# Mutating a nanobody against NusB

The target is the transcription antitermination protein NusB from Burkholderiales.

Target sequence: MSQKSARRRAREYALQGLYQWLLSQEESGVVNAHIRSTVGFEKADSGHFDLLLSGAINQAETLRELFGPFIDRPVTELSPVEHAILLFATYELVNCAEIPYKVVINEAVEVAKQFGGTDGFKYVNGVLDQVAAQVRPLEFRK

Starting nanobody, numbered sequentially along the chain: DVQLVESGGGLVQPGGSLRLSCAASESLSNLPIMAWYRQGPGEQRELVAVIVIEGTIQYADSVKGRFTISRDNAKNMVYLLMSNLRPEDTAVYYCNRNSRSPWGQGTQVTVSS

Here is the predicted structure of the unmutated complex.
Amino acid sequence: MSQKSARRRAREYALQGLYQWLLSQEESGVVNAHIRSTVGFEKADSGHFDLLLSGAINQAETLRELFGPFIDRPVTELSPVEHAILLFATYELVNCAEIPYKVVINEAVEVAKQFGGTDGFKYVNGVLDQVAAQVRPLEFRK
Amino acid sequence: DVQLVESGGGLVQPGGSLRLSCAASESLSNLPIMAWYRQGPGEQRELVAVIVIEGTIQYADSVKGRFTISRDNAKNMVYLLMSNLRPEDTAVYYCNRNSRSPWGQGTQVTVSS
Repeated sequence: MSQKSARRRAREYALQGLYQWLLSQEESGVVNAHIRSTVGFEKADSGHFDLLLSGAINQAETLRELFGPFIDRPVTELSPVEHAILLFATYELVNCAEIPYKVVINEAVEVAKQFGGTDGFKYVNGVLDQVAAQVRPLEFRK
Repeated sequence: DVQLVESGGGLVQPGGSLRLSCAASESLSNLPIMAWYRQGPGEQRELVAVIVIEGTIQYADSVKGRFTISRDNAKNMVYLLMSNLRPEDTAVYYCNRNSRSPWGQGTQVTVSS
């Protein structure tokens, strides 16, 4: 079927890995191995999963600085789901220039709808829209 | 406040190359977004190139394929390598961290046939 389905699964698994990492502080390799052992992982784009998980963990402090001006509470008060989504989506906006910013945001919103609270996706959408304006100003200006 | 000092401008013939430098008074690890702007005679300042961390790079359409932005965090330097220069590239060039005051004095680039 379509590549989007495998890549969307990769983002969902990246959310799960980042959620685990936020709560446990285990090394990225340990988190990676745990998530990869999940039944059904073979249907995901494993390369994109590796990129998002390790990239977001390794750049977490900088990613938080990028989205931090646009959140309405301290980072420590974000739900782990919101926090993880903001980490991997900001990573995609910064490091995956081949993916249009609207696609990055849409995919993050879809993950938020599936895994987050009732209105969490609106919050994620609003924050990432502002991040995109900052990190992709020439793409966003249209 | 972060001090940013532009240098490397000059007079060059059409088709020539220059490398502009931007020295930061603070670690670039604290400045994830860095950019080059330019202001031509009687024009508004316009964004030319932006680099976010060592990841996303974007260029204005007028300079794509001719200009390259880069950063060297160890030296606290941001660069703009300009090649195949045209008279239309004549401007004062500024570096900045997301269009925030204060601006530096800039560095003049003049492309003259």

All structures and binding effects here come from computation, not experiment.

## P32L

What does P32L do in the nanobody's CDR1? Predicted binding is essentially unchanged. The starting design has no reliable docked position to compare with, and although the new leucine rests against target T62, E65 and L66, this brings no clear advantage. The starting design remains the reference.

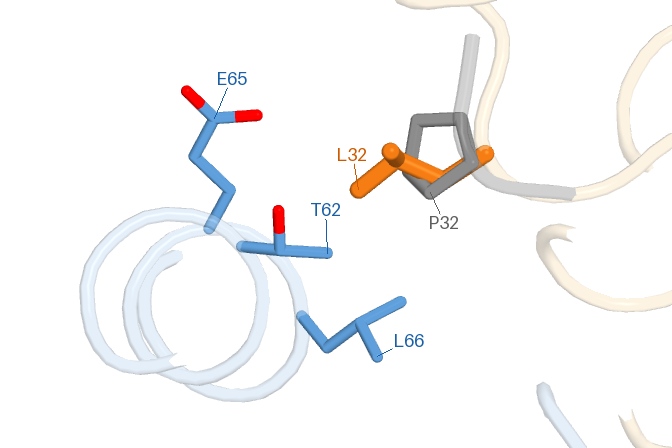
P32L beside target T62, E65 and L66, with the old side chain in gray, the new one in orange and target residues in blue. Dashes in these pictures mark polar contacts in a single prediction; some don't hold up in repeat predictions, and the text doesn't count them.

## Q58E + R100G

How about Q58E in CDR2 with R100G in CDR3? Predicted binding is improved, and this candidate becomes the reference.

The nanobody now docks with E58 against target R136 and L138, hydrogen bonding to the backbone of L138 and E139. A carboxylate is a good acceptor for backbone NH groups, which may offset the nearby negative charge of E139. G100 makes no lasting contact, but removing the arginine could also matter.

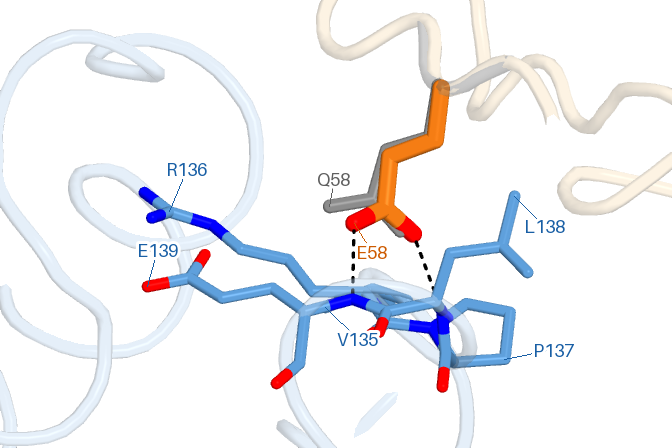
Q58E with the target stretch from V135 to E139.

## L31M + P32L + N98L

Can the loops take L31M + P32L in CDR1 and N98L in CDR3? The combination is predicted to be strongly deleterious, leaving no dependable binding mode.

In the reference, L31 has no steady partner, P32 lies against target L66, and N98 hydrogen bonds to the backbone of target Q134. A leucine side chain cannot make that bond, a plausible cause, though three mutations share the result.

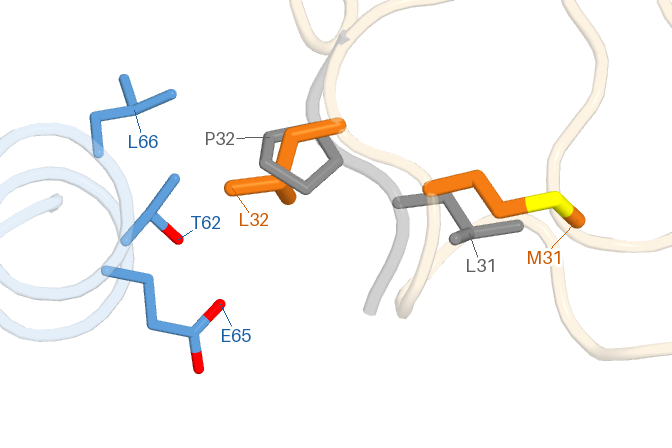
P32L and L31M near target T62, E65 and L66.

## E54G + T56V + S99N

What follows from E54G + T56V in CDR2 and S99N in CDR3? Predicted binding is improved, and all three enter the reference.

Valine 56 gives up threonine's side-chain hydrogen bonds to the backbone of target L93 and V94. It keeps the backbone-to-backbone bond with V94 and extends its packing from V94 to N95 and A97, suggesting that a nonpolar group suits this spot. G54 grazes target V94 and N95, where the glutamate had no steady contact, while N99 only brushes target Q134, as the serine did. Nanobody I33 also gains contact with target V135. No single mutation can claim the gain.

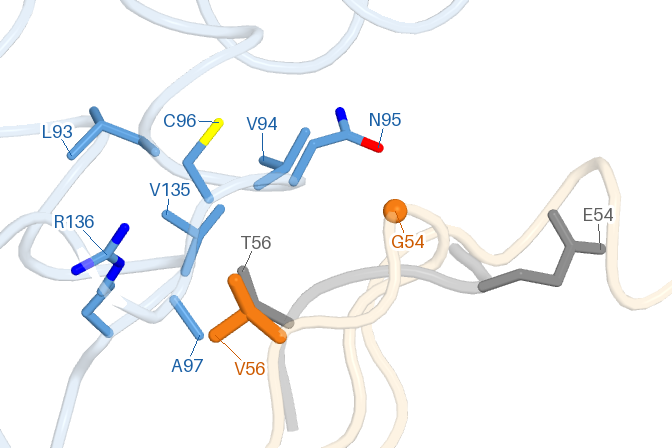
T56V and E54G with target L93 to A97, V135 and R136.

## S29E

Does a negative charge from S29E in CDR1 matter? It is predicted to be neutral. Neither serine nor glutamate holds a contact with NusB here, and the reference keeps S29.

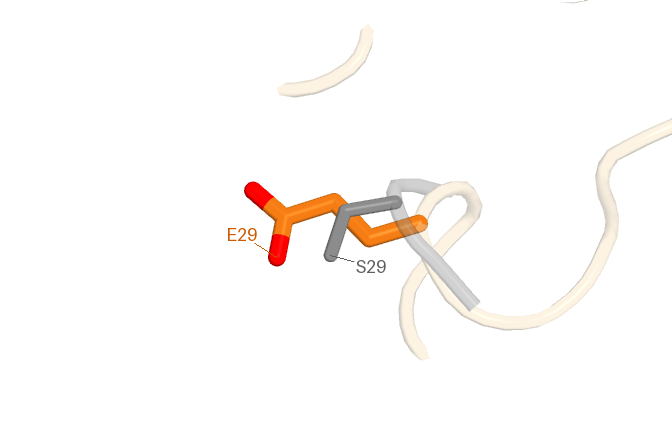
S29E, with no target residue close enough to draw.

## I33M + Y59R + N99L

What happens with I33M + Y59R + N99L, one in each CDR? Predicted binding is sharply reduced, and the complex can no longer be modelled with confidence.

Nanobody I33 had packed against target L66, Q134 and V135, whereas Y59 and N99 only skimmed target L138 and Q134, respectively. Trading a compact, branched isoleucine for flexible methionine may spoil the fit, but the other mutations cannot be excluded.

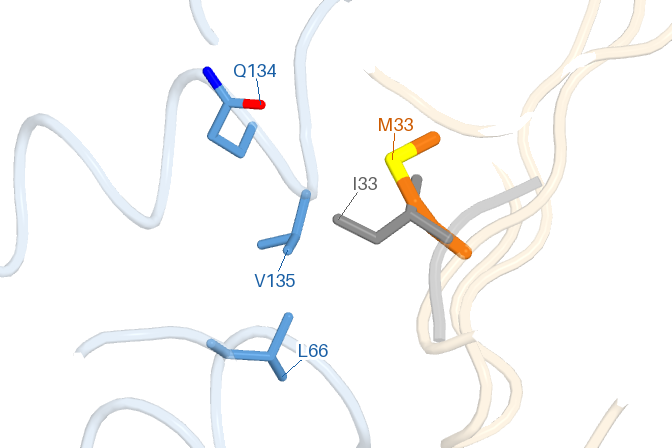
I33M among target L66, Q134 and V135.

## I57S + N98P

How does the nanobody respond to I57S in CDR2 and N98P in CDR3? The pair is predicted to be deleterious.

Position 57 has no steady contact before or after. At 98, the hydrogen bond to target Q134 gives way to a faint touch from proline, which has no hydrogen to donate. That is the likelier explanation, although I57S could act through the loop's shape.

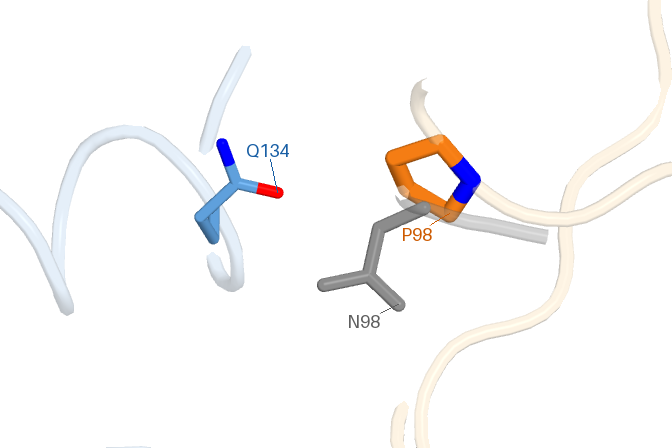
N98P beside target Q134.

## V52W + G55Y + N99T

What do two CDR2 aromatics, V52W + G55Y, do alongside N99T? Predicted binding is greatly reduced, with no convincing docked arrangement.

Nanobody V52 had nestled against target V94 and V135, and G55 had formed a backbone-to-backbone hydrogen bond with V94. Large rings may crowd this close approach, and glycine permits backbone angles that tyrosine disfavors. Position 99 had only marginal contact with target Q134.

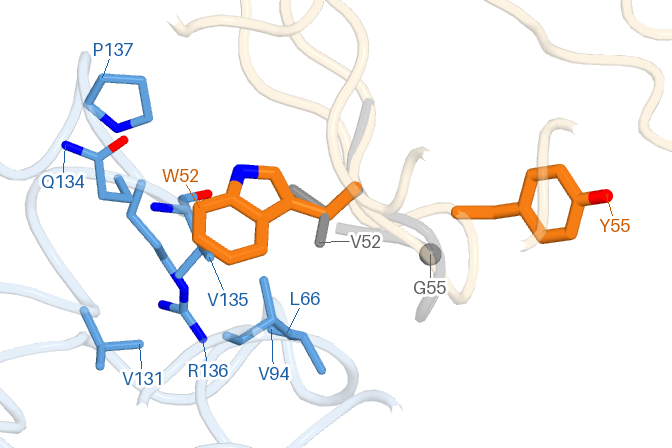
V52W and G55Y laid onto the earlier design's pose, with target L66, V94, V131 and Q134 to P137.

## I33T + G54R + V56T

Where does the more polar set I33T + G54R + V56T lead? It is predicted to be highly deleterious, and no trustworthy pose emerges.

Threonine offers less nonpolar surface than I33 did to target L66, Q134 and V135, or V56 to target V94, N95 and A97. Arginine adds bulk and charge where G54 just reached target V94 and N95. An earlier reference docked with T56, so the other two mutations are the stronger suspects.

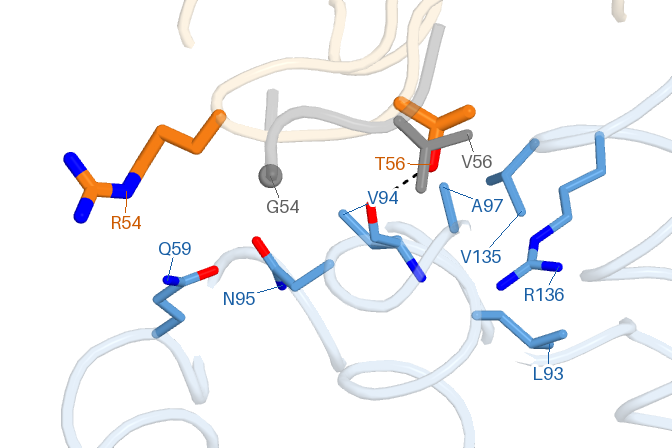
V56T and G54R near target Q59, L93 to N95, A97, V135 and R136.

## V56M + E58I + N98Q

What about V56M + E58I in CDR2 with N98Q in CDR3? Predicted binding is severely reduced, and the docking becomes uncertain.

All three alter established contacts. Methionine is longer than the valine packed on target V94, N95 and A97. Isoleucine cannot reproduce E58's bonds to the backbone of target L138 and E139, and glutamine extends the amide that bonded to target Q134. This candidate cannot separate their effects.

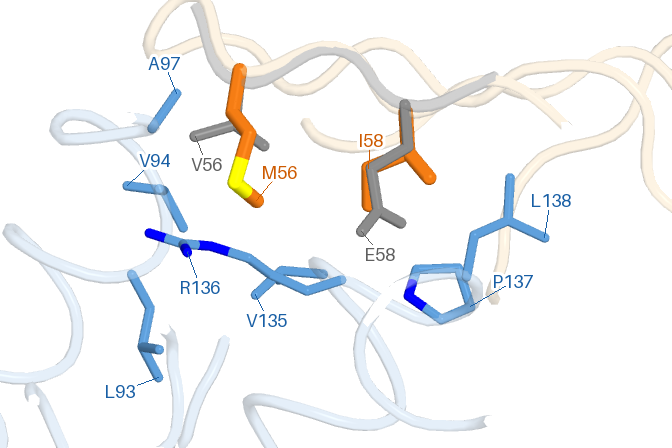
V56M and E58I laid onto the earlier design's pose, with target L93, V94, A97 and V135 to L138.

## P32L

What does P32L do alone in the current reference? It is predicted to be beneficial, and it is carried forward.

Proline contacted only target L66, while leucine reaches E65 as well, presumably covering more of that helix. The same mutation was neutral in the starting design, so its value seems to depend on the rest of the interface being in place.

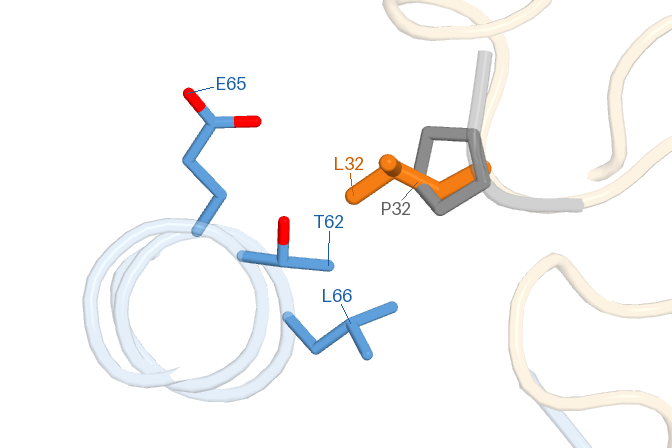
P32L next to target T62, E65 and L66.

## E58I

What is the effect of E58I by itself? Predicted binding is drastically reduced, and the nanobody loses its well-defined placement.

Isoleucine removes the like-charge pairing with target E139 and could in principle still pack on R136 and L138. It cannot hydrogen bond to the backbone of L138 and E139, however, and those bonds appear to outweigh any repulsion. This mutation could also suffice to explain V56M + E58I + N98Q.

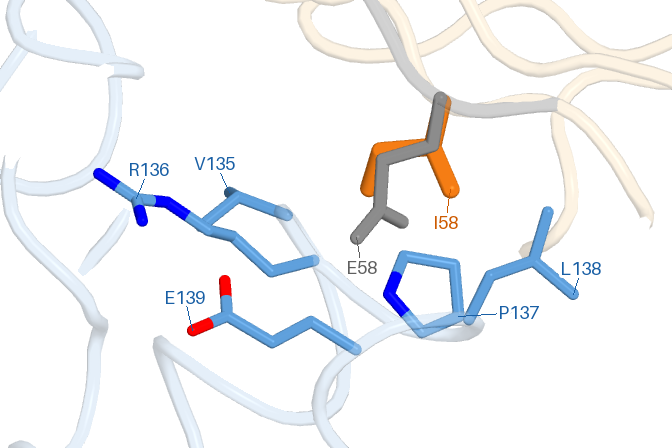
E58I laid onto the earlier design's pose, with target V135 to E139.

## V50I + G54F + Y59H

How does CDR2 fare with V50I + G54F + Y59H? Predicted binding is reduced.

Position 50 still packs on target P137, and 59 still skims target L138. Where glycine grazed V94 and N95, F54 packs on both, plus target Q59, T62 and Y91. Nanobody L32 and I53 also reach target T62. However, G55 loses its backbone bond to target V94, and N98 trades its side-chain bonding with target Q134 for a bond through its own backbone. The extra packing may come at the cost of shifting these anchors.

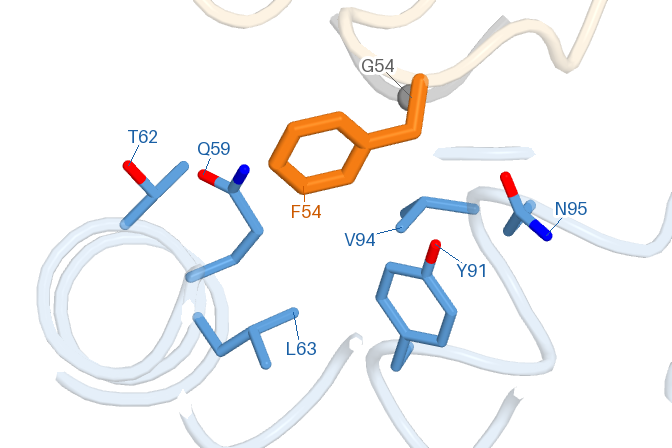
G54F among target Q59, T62, L63, Y91, V94 and N95.

## V50M

What does V50M alone do in CDR2? It is predicted to be strongly deleterious.

Methionine keeps valine's contact with target P137 and adds V135. Meanwhile, nanobody I33 loses its packing on V135, and N98 loses a hydrogen bond to target Q134. The longer side chain seems to displace its neighbors.

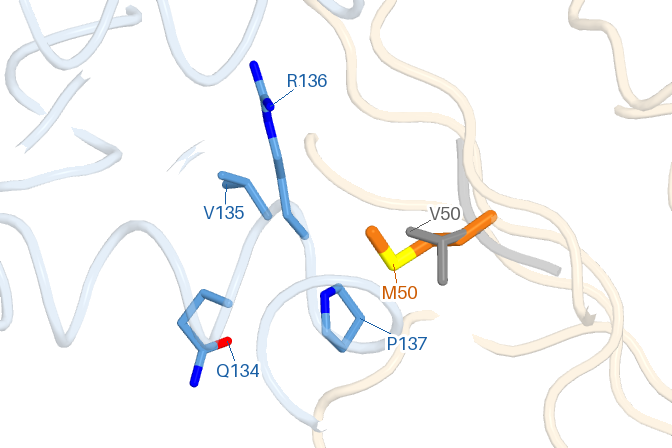
V50M against target Q134 to P137.

## G54S + N98T

What comes of G54S in CDR2 with N98T in CDR3? Predicted binding is much reduced, with no credible pose.

N98 had hydrogen bonded to both the backbone and side chain of target Q134, an arrangement that the shorter threonine may not reach. Serine could also restrict the loop where G54 passes target V94 and N95. Either or both may be responsible.

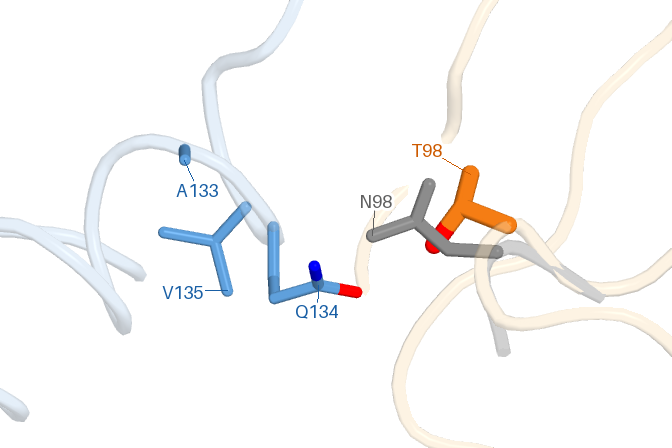
N98T laid onto the earlier design's pose, with target A133, Q134 and V135.

## What NusB wants from a binder

The best design carries P32L + E54G + T56V + Q58E + S99N + R100G. Its predicted binding is greatly improved over the start, though the modelled interface is only moderately confident.

Final sequence: DVQLVESGGGLVQPGGSLRLSCAASESLSNLLIMAWYRQGPGEQRELVAVIVIGGVIEYADSVKGRFTISRDNAKNMVYLLMSNLRPEDTAVYYCNRNNGSPWGQGTQVTVSS

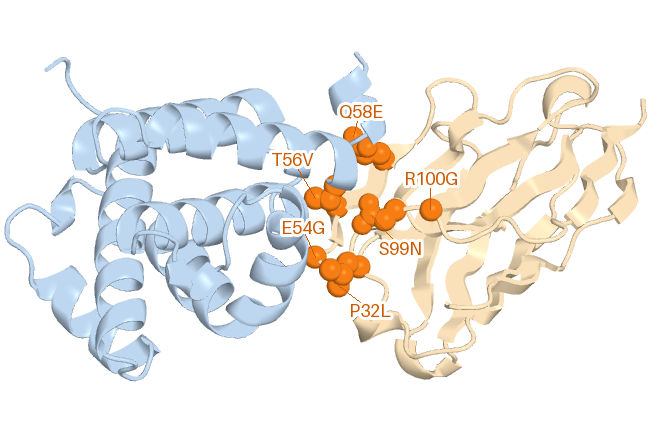
The final complex, with NusB in pale blue, the nanobody in pale orange and side chains that differ from the start as orange spheres.

The predictions favor precise hydrogen bonds around compact nonpolar packing. Nanobody E58 bonds to the backbone of target L138 and E139, N98 pairs with target Q134, and the backbones of G55 and V56 meet target V94. Glutamate at 58 has direct support from a single mutation. Every replacement of N98 came in a candidate with reduced predicted binding, but always alongside other mutations.

For packing, the predictions favor leucine at 32 against target E65 and L66, isoleucine at 33 against Q134 and V135, and valines at 50, 52 and 56 against the surface formed by target V94, A97, V135 and P137. In the framework, L47 covers target P137 and L138, and D61 forms a salt bridge with target K142, despite nanobody K64 nearby. None of these framework positions was varied.

The predictions argue against a nonpolar replacement for E58, a long side chain at 50 and, less directly, giving up the glycines at 54 and 55. Added contacts appear to be a poor trade when they disturb the hydrogen bonds to target V94 and Q134.